# Reshaping a nanobody against the ribonuclease VapC

Our target is the ribonuclease VapC from Verrucomicrobiota. The site we are looking at spans two short strands and their neighbouring loops and helices, mixing hydrophobic side chains with acidic ones.

Here is the target: MSKDLLLDTSVVIGHLRGSIDVLALANHQEELFLPLVALGELYKGALASNRPEHNRREIDDFLLIAGLLHPDSATADAYAYISVQLKCKGVPIPENDIWIAAVALECNMPLATRDAHFRKVDGLELIFW

And here is our starting nanobody: QVQLVESGGGSVQAGGSLRLSCAASGSISSIKYMGWFRQAPGKEREGVAALYLKKGATYYANSVKGRFTVSLDNAKNTVYLQMNSLKPEDTALYYCAAGSEGARLWLKQEGYAYWGQGTQVTVSA

Structure prediction before any mutation:
């Protein structure tokens, strides 16, 4: 019935800044997951910020409510498929977004996002927050 | 009907490493999470790390992030806790646990029905 949710970087940023509340928006029965690439983007943002240690702590606290997913060879297969599909359609999206989409397709998970780029990926179940 | 057997505890100086093992046997097909908890003298039992077996997601307490790594050997039904850069504050009795219920309870003991007897880790200054 309920599916577990994959979160992208934009949703986590929105949550940490208070513009959305992930826990209010998600069904209580759904596990929340974050792909490793999105964590990398969040850490990069923290390092570049005016409060890097504070922002890192907030990200690490968020990982108490969302599990971290690591890519594997099945993720790589999905990445390759999506990359070729987008190239054939002439509608590129950022490379990190392709990796995030690959995790969502591989795991058969809806992707919660604030980024319309993901509409370009065929077969991806999207939830816009 | 799940049996959990921990091993690998011991004494080590601060800065050292240990690897704990937890072998699961019995009716293990229903288990979704395996986790590590610890209890220091006079303290409450606290969650340390957990692994969602089906999707390989990992969860860590903030006090151990970057130092501890949880992993799975599916062939042996064994979960490991690699503990690096150990501190005296890591001294505790470490328990393996397994569970199948709840969302977002992976570092909370309420999510776990099966428990090992524990293995002692002692980190000297």
């Amino acid at each position: 019935m309920s599916k577990d949710l994959l979160l992208d970087t934009s949703v986590v940023i929105g949550h940490l800044r208070g513009s959305i509340d992930v826990l209010a928006l998600a069904n209580h029965q759904e596990e929340l997951f974050l792909p490793l690439v999105a964590l990398g983007e969040l850490y990069k943002g923290a390092l570049a910020s005016n409060r890097p240690e504070h922002n890192r702590r907030e990200i690490d606290d968020f990982l108490l409510i969302a599990g971290l997913l690591h890519p594997d060879s099945a993720t790589a297969d999905a990445y390759a498929y999506i990359s070729v599909q987008l190239k054939c359609k002439g509608v590129p999206i950022p490379e990190n977004d392709i990796w995030i989409a690959a995790v969502a397709l591989e795991c058969n998970m809806p992707l919660a996002t604030r980024d319309a780029h993901f509409r370009k990926v065929d077969g991806l179940e999207l939830i816009f927050w | 009907q799940v049996q959990l057997v921990e091993s690998g505890g011991g004494s080590v100086q601060a800065g050292g490493s240990l690897r704990l093992s937890c072998a699961a046997s019995g009716s293990i097909s229903s288990i979704k999470y395996m986790g590590w908890f610890r209890q220091a003298p006079g303290k409450e039992r606290e969650g340390v790390a957990a692994l969602y077996l089906k999707k390989g997601a990992t969860y860590y307490a903030n006090s151990v992030k970057g130092r501890f790594t949880v992993s799975l050997d599916n062939a042996k039904n064994t979960v490991y806790l690699q503990m690096n850069s150990l501190k005296p504050e890591d001294t505790a009795l470490y328990y393996c646990a397994a569970g199948s219920e709840g969302a977002r309870l992976w570092l909370k003991q309420e999510g776990y029905a099966y428990w090992g007897q524990g293995t002692q880790v002692t980190v000297s200054a």

Residues are numbered sequentially along each chain, without an antibody numbering scheme. Every structure and binding effect you will meet is inferred by computation, not observed. A script picks the swaps, and we compare each trial with the best design so far, which we call the reference.

## Trial 1: R104K

We begin in the binder's CDR3. R104 rests against target L23 and L32, hydrogen-bonds to the backbone of N27 and E30, and bonds to E31 through its own backbone. Variant R104K behaves, in the prediction, as a severely compromised binder, with no trustworthy pose. Lysine keeps the charge, so the likely loss is arginine's flat guanidinium group, which can reach several backbone oxygens at once.

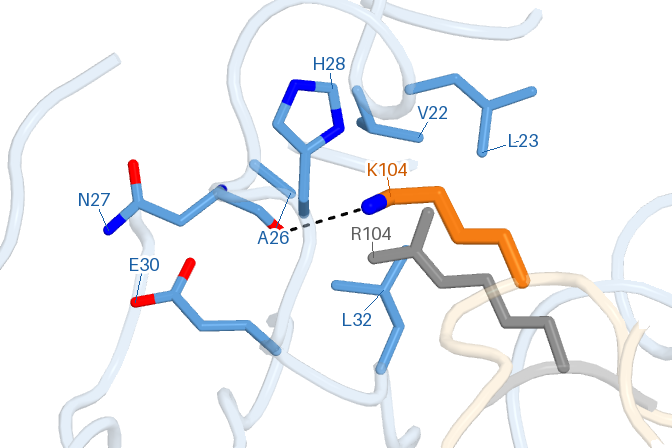
R104K near target L23, N27, E30 and L32, with the old side chain gray, the new one orange and target residues blue. Only one of the repeated predictions is pictured each time, with dashes for its possible hydrogen bonds; the discussion ignores those that don't recur across predictions.

## Trial 2: T58Y/R104L

Now R104, with those same contacts, changes alongside T58 in CDR2, which pairs backbone to backbone with target L68 and hydrogen-bonds to H70. When T58Y/R104L is introduced into the reference, predicted binding declines sharply. The complex cannot be placed reliably. Leucine offers no side-chain hydrogen bonds and tyrosine may crowd position 58, but we cannot divide the blame.

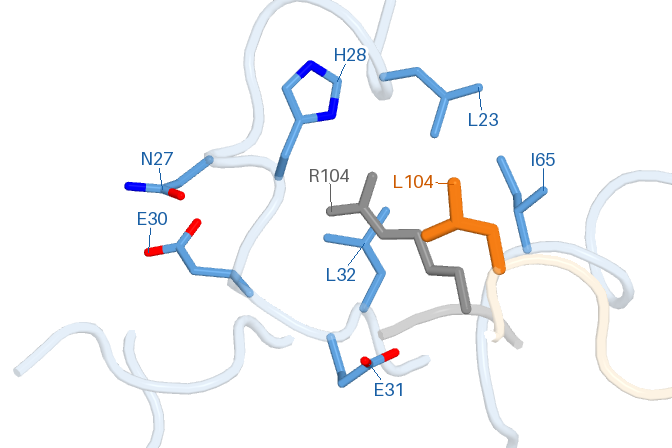
R104L beside target L23, N27, E30 and L32.

## Trial 3: T58D/A103R

T58, the partner of target L68 and H70, changes again, this time with A103, which lies against target Q29 and E31. The computed outcome of T58D/A103R is no real change in binding, so we keep the starting design.

D58 preserves both hydrogen bonds and leans on H70, while R103 makes a backbone bond to E31. Elsewhere, gains at target L69 and E31 accompany losses at D60 and I65, which may simply cancel.

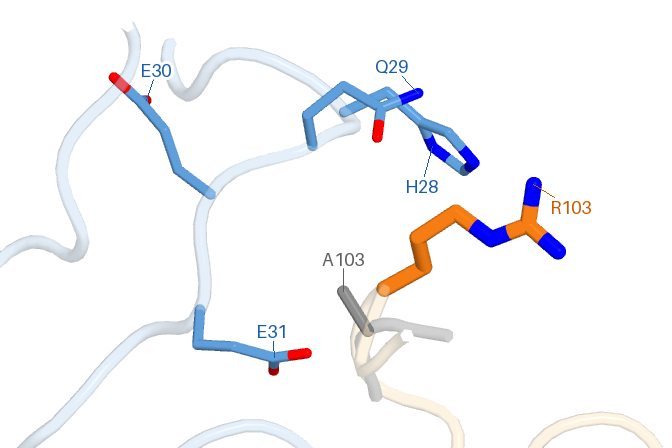
A103R beside target Q29, E30 and E31.

## Trial 4: Y33R/Y59H

The binder's Y33, in CDR1, only grazes target E31, while its Y59 lies over target A66 and G67. Variant Y33R/Y59H is predicted to be a weaker binder, and its pose is uncertain. A smaller, more polar ring may cover that stretch less well, though the arginine could equally be responsible.

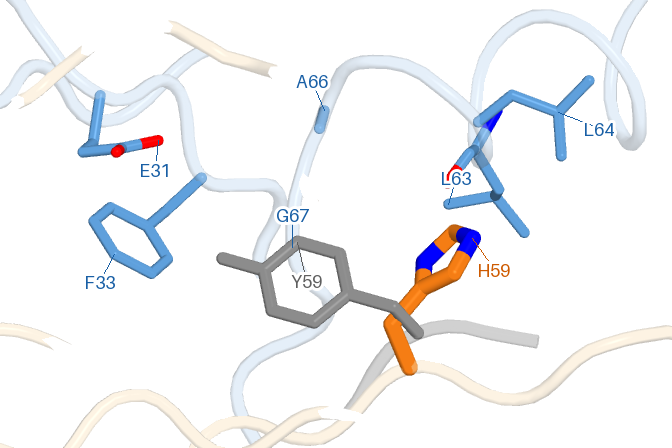
Y59H near target L64, A66 and G67.

## Trial 5: K55Y

Back in CDR2, the binder's K55 rests on target M109. With K55Y in the reference, predicted binding improves greatly, and this becomes our new reference.

Look at what the tyrosine reaches: target F33, L69 and C107, as well as M109. These form a hydrophobic patch, and a broad, rigid ring probably covers it much better than a flexible chain with a charged tip.

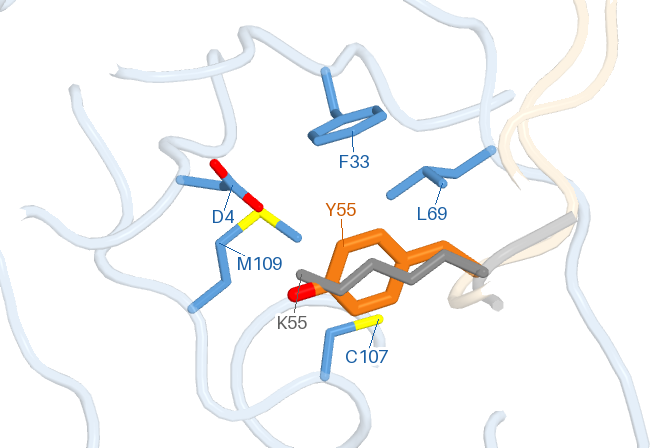
K55Y among target F33, L69, C107 and M109.

## Trial 6: Y55E/G56S

Here we swap Y55, sitting on that patch, and its neighbour G56, which brushes target L68 and H70. The modelled outcome of Y55E/G56S is a large loss of binding. E55 keeps C107 and M109 but gives up F33 and L69, and S56 finds no lasting partner. A carboxylate probably suits this greasy surface poorly, although the serine may contribute too.

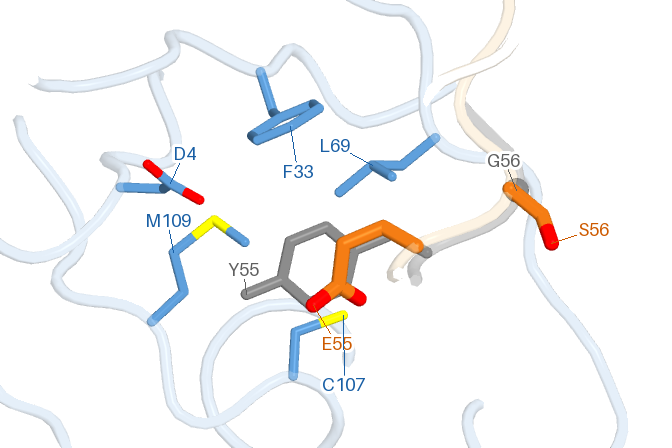
Y55E/G56S with target F33, L69, C107 and M109.

## Trial 7: G102R

G102, in the binder's CDR3, makes only slight contact with target E31. Variant G102R is computed to bind about as well as the reference, and we leave it behind.

The arginine forms a salt bridge with target D4, bonds to the backbone of Q29 and rests on E31. Among other shifts, however, the binder's K32 loses its salt bridge with E31. We may just be trading one charge pair for another.

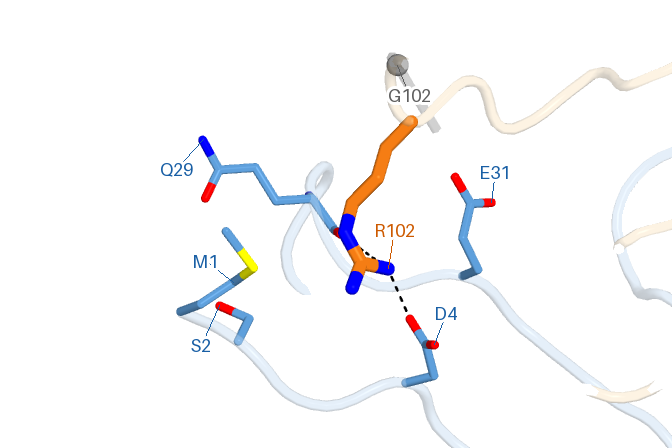
G102R near target D4, Q29 and E31.

## Trial 8: A57H/L107D

The binder's A57 sits against target F33 and G67, and its L107 skims target L64. When A57H/L107D enters the reference, predicted binding falls steeply, leaving no dependable pose to inspect. Histidine may be too large for alanine's space, or aspartate may be unwelcome near a leucine; this pair cannot tell us which.

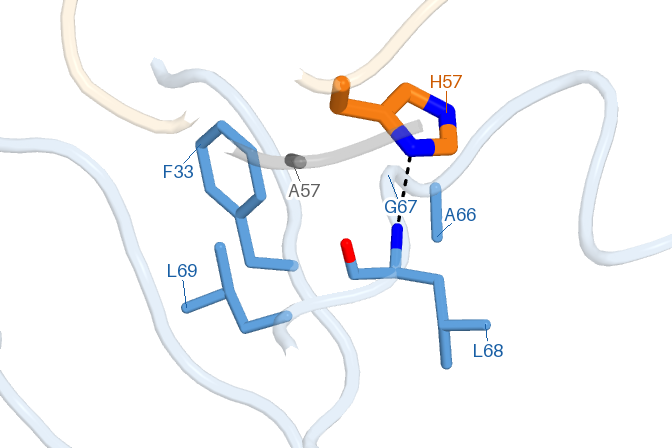
A57H beside target F33, G67 and L68.

## Trial 9: Y55G

We return to the binder's Y55 and its contacts with target F33, L69, C107 and M109. The predicted outcome of Y55G is a large loss of binding, with no convincing placement of the nanobody. Glycine leaves nothing to cover the patch and may loosen the loop. Because this swap comes alone, it is direct support for the tyrosine's importance.

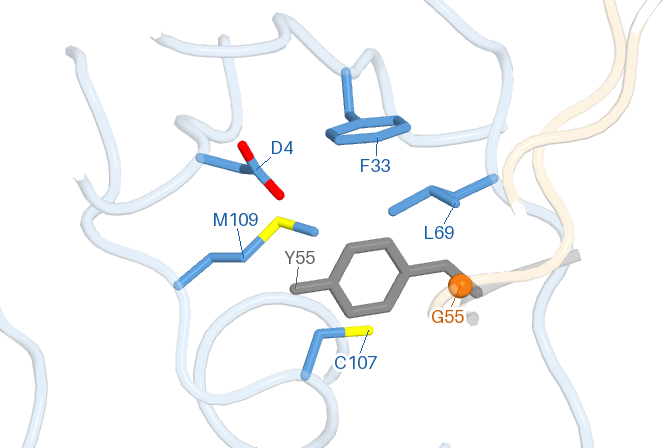
Y55G with target F33, L69, C107 and M109.

## Trial 10: Y52K/T58F

In the reference, the binder's Y52 hydrogen-bonds to target D4 and lies against E31 and F33, while T58 holds L68 and H70. Variant Y52K/T58F comes out as a far poorer binder in the modelling, and its pose is unresolved. Losing the ring at 52 could explain that, as could bulk at 58. Both aromatic swaps at 58 have fared badly, but each came with another change.

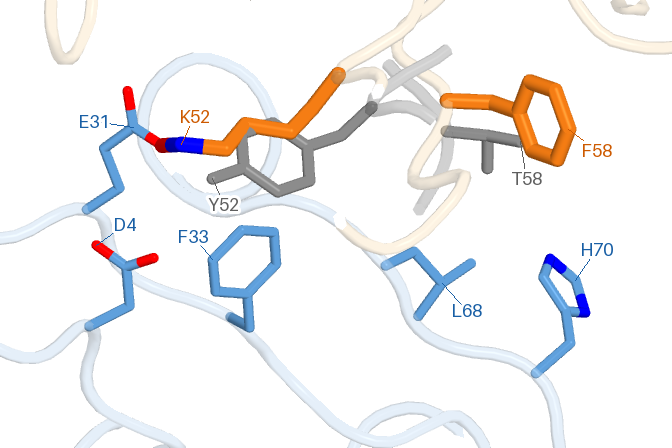
Y52K/T58F near target D4, E31, F33, L68 and H70.

## Trial 11: Y55M

Next, the Y55 ring on target F33, L69, C107 and M109 gives way to a flexible hydrophobic chain. With Y55M in place, computed binding drops heavily.

Methionine keeps the patch contacts except L69. The binder's A103 gains a backbone bond to target E31, but K32 and Y52 lose their hold on it, and T58 loses H70. Hydrophobicity alone seems insufficient: the ring's shape may help seat the whole loop.

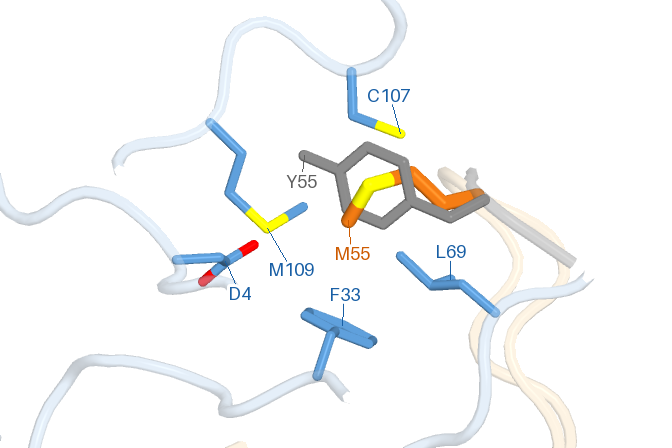
Y55M among target F33, L69, C107 and M109.

## Trial 12: A57T

This time A57, against target F33 and G67, changes alone. The expected outcome of A57T is a loss of binding. Threonine keeps both contacts, yet the binder's T58 loses its bonds to L68 and H70, and framework N62 loses its bond to target D61. The branched side chain probably props the two backbones apart, which would also fit the histidine result.

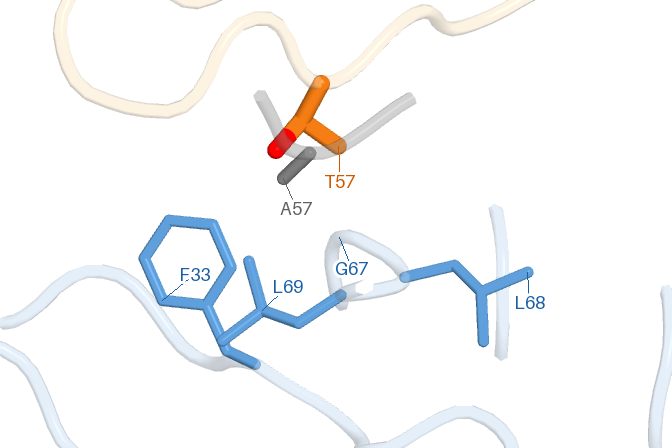
A57T beside target F33, G67 and L68.

## Trial 13: Y52H

Now we take Y52 by itself, with its bond to target D4 and its contacts with E31 and F33. Variant Y52H is predicted to be roughly equivalent to the reference, which stays as it is.

H52 retains only F33, while the binder's Y55 loses L69 and R104 loses its backbone bond to E31. Those contacts are apparently expendable here, and a ring against F33 may be enough.

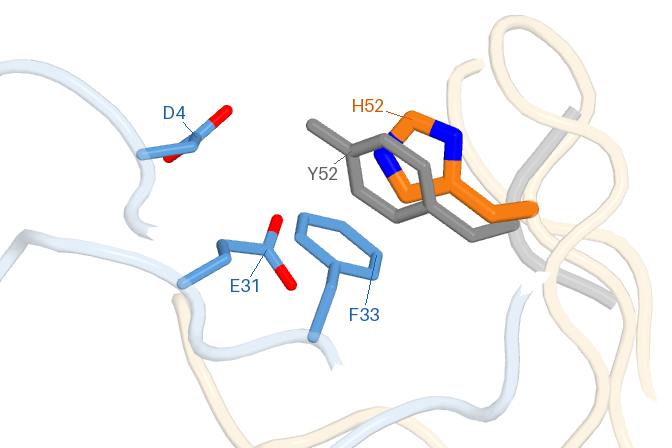
Y52H near target D4, E31 and F33.

## Trial 14: G56N/G102S

Both of these binder glycines lie at the margins, G56 grazing target L68 and H70, and G102 grazing E31. When G56N/G102S is introduced, predicted binding improves, and we carry both swaps into a new reference.

The contacts do not explain it. Both new residues remain marginal, and the binder's A103 loses Q29. Replacing glycines might steady the loops, but that is conjecture, and neither swap can take the credit alone.

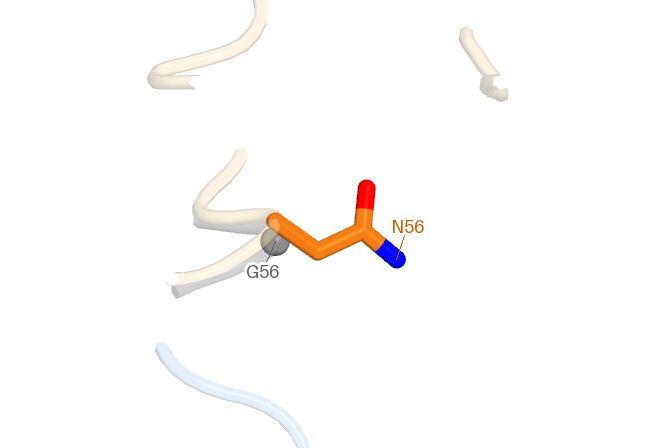
G56N, with no target residue close enough to be drawn.

## Trial 15: L105P/G111K

Neither L105 nor G111, both in the binder's CDR3, has a steady partner on the target. The computed outcome of L105P/G111K is essentially unchanged binding, so the reference stands. P105 just brushes target L64 and I65, K111 stays uninvolved, and R104 adds a bond to the backbone of target H28. These small additions seem to count for little.

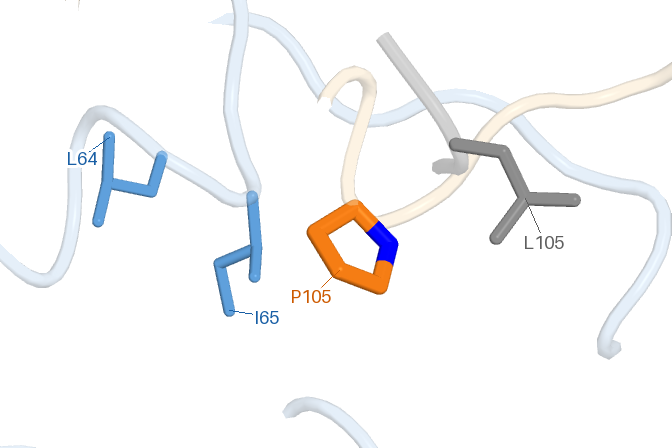
L105P near target L64 and I65.

## Trial 16: S100T/L105P

Here L105 changes together with S100, another binder residue without lasting target contact. Variant S100T/L105P behaves as a compromised binder in the prediction. P105 now rests on target I65 and T100 makes no steady contact, so the contacts offer no explanation. Since proline was tolerated in the previous pairing, we might suspect threonine of disturbing the loop, but it is never tested alone.

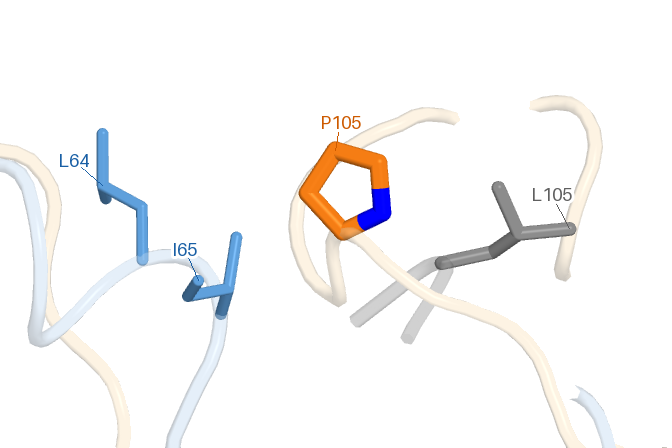
L105P beside target L64 and I65.

## What this target wants

Our best design carries K55Y/G56N/G102S. It has a confidently modelled interface and is predicted to bind far better than the start.

Its sequence is: QVQLVESGGGSVQAGGSLRLSCAASGSISSIKYMGWFRQAPGKEREGVAALYLKYNATYYANSVKGRFTVSLDNAKNTVYLQMNSLKPEDTALYYCAAGSESARLWLKQEGYAYWGQGTQVTVSA

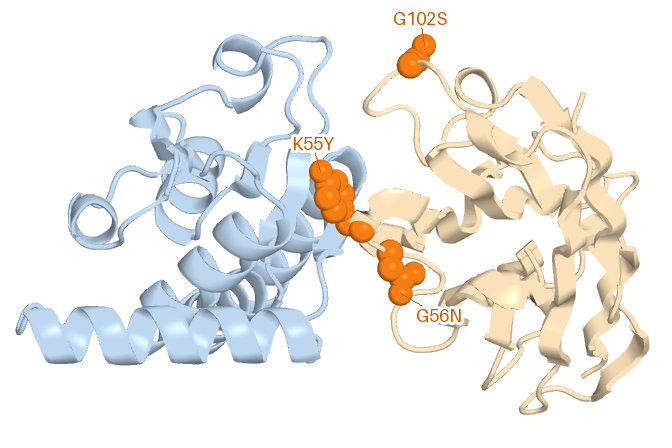
The whole final complex, with the target pale blue, the binder pale orange and side chains that differ from the start as orange spheres.

The predictions favor an interface carried by CDR2 and by R104 in CDR3. At binder position 55, they favor tyrosine spread over target F33, L69, C107 and M109; lysine, methionine and glycine all fall well short. At 104, they favor arginine bonding to the target's backbone at N27 and E30, a job that positive charge alone does not seem to do.

Position 57 is best kept small, apparently so that 58 can pair with target L68. A compact polar residue at 58 reaches H70, and either tyrosine or histidine serves at 52, against F33. Y59 over target A66 and G67 is worth keeping, on weaker evidence, and N56 and S102 are favored as a pair.

So avoid losing the ring at 55, replacing R104 or enlarging 57, and be wary of aromatics at 58. Extra contacts around the edge, even a new salt bridge, need not improve predicted binding.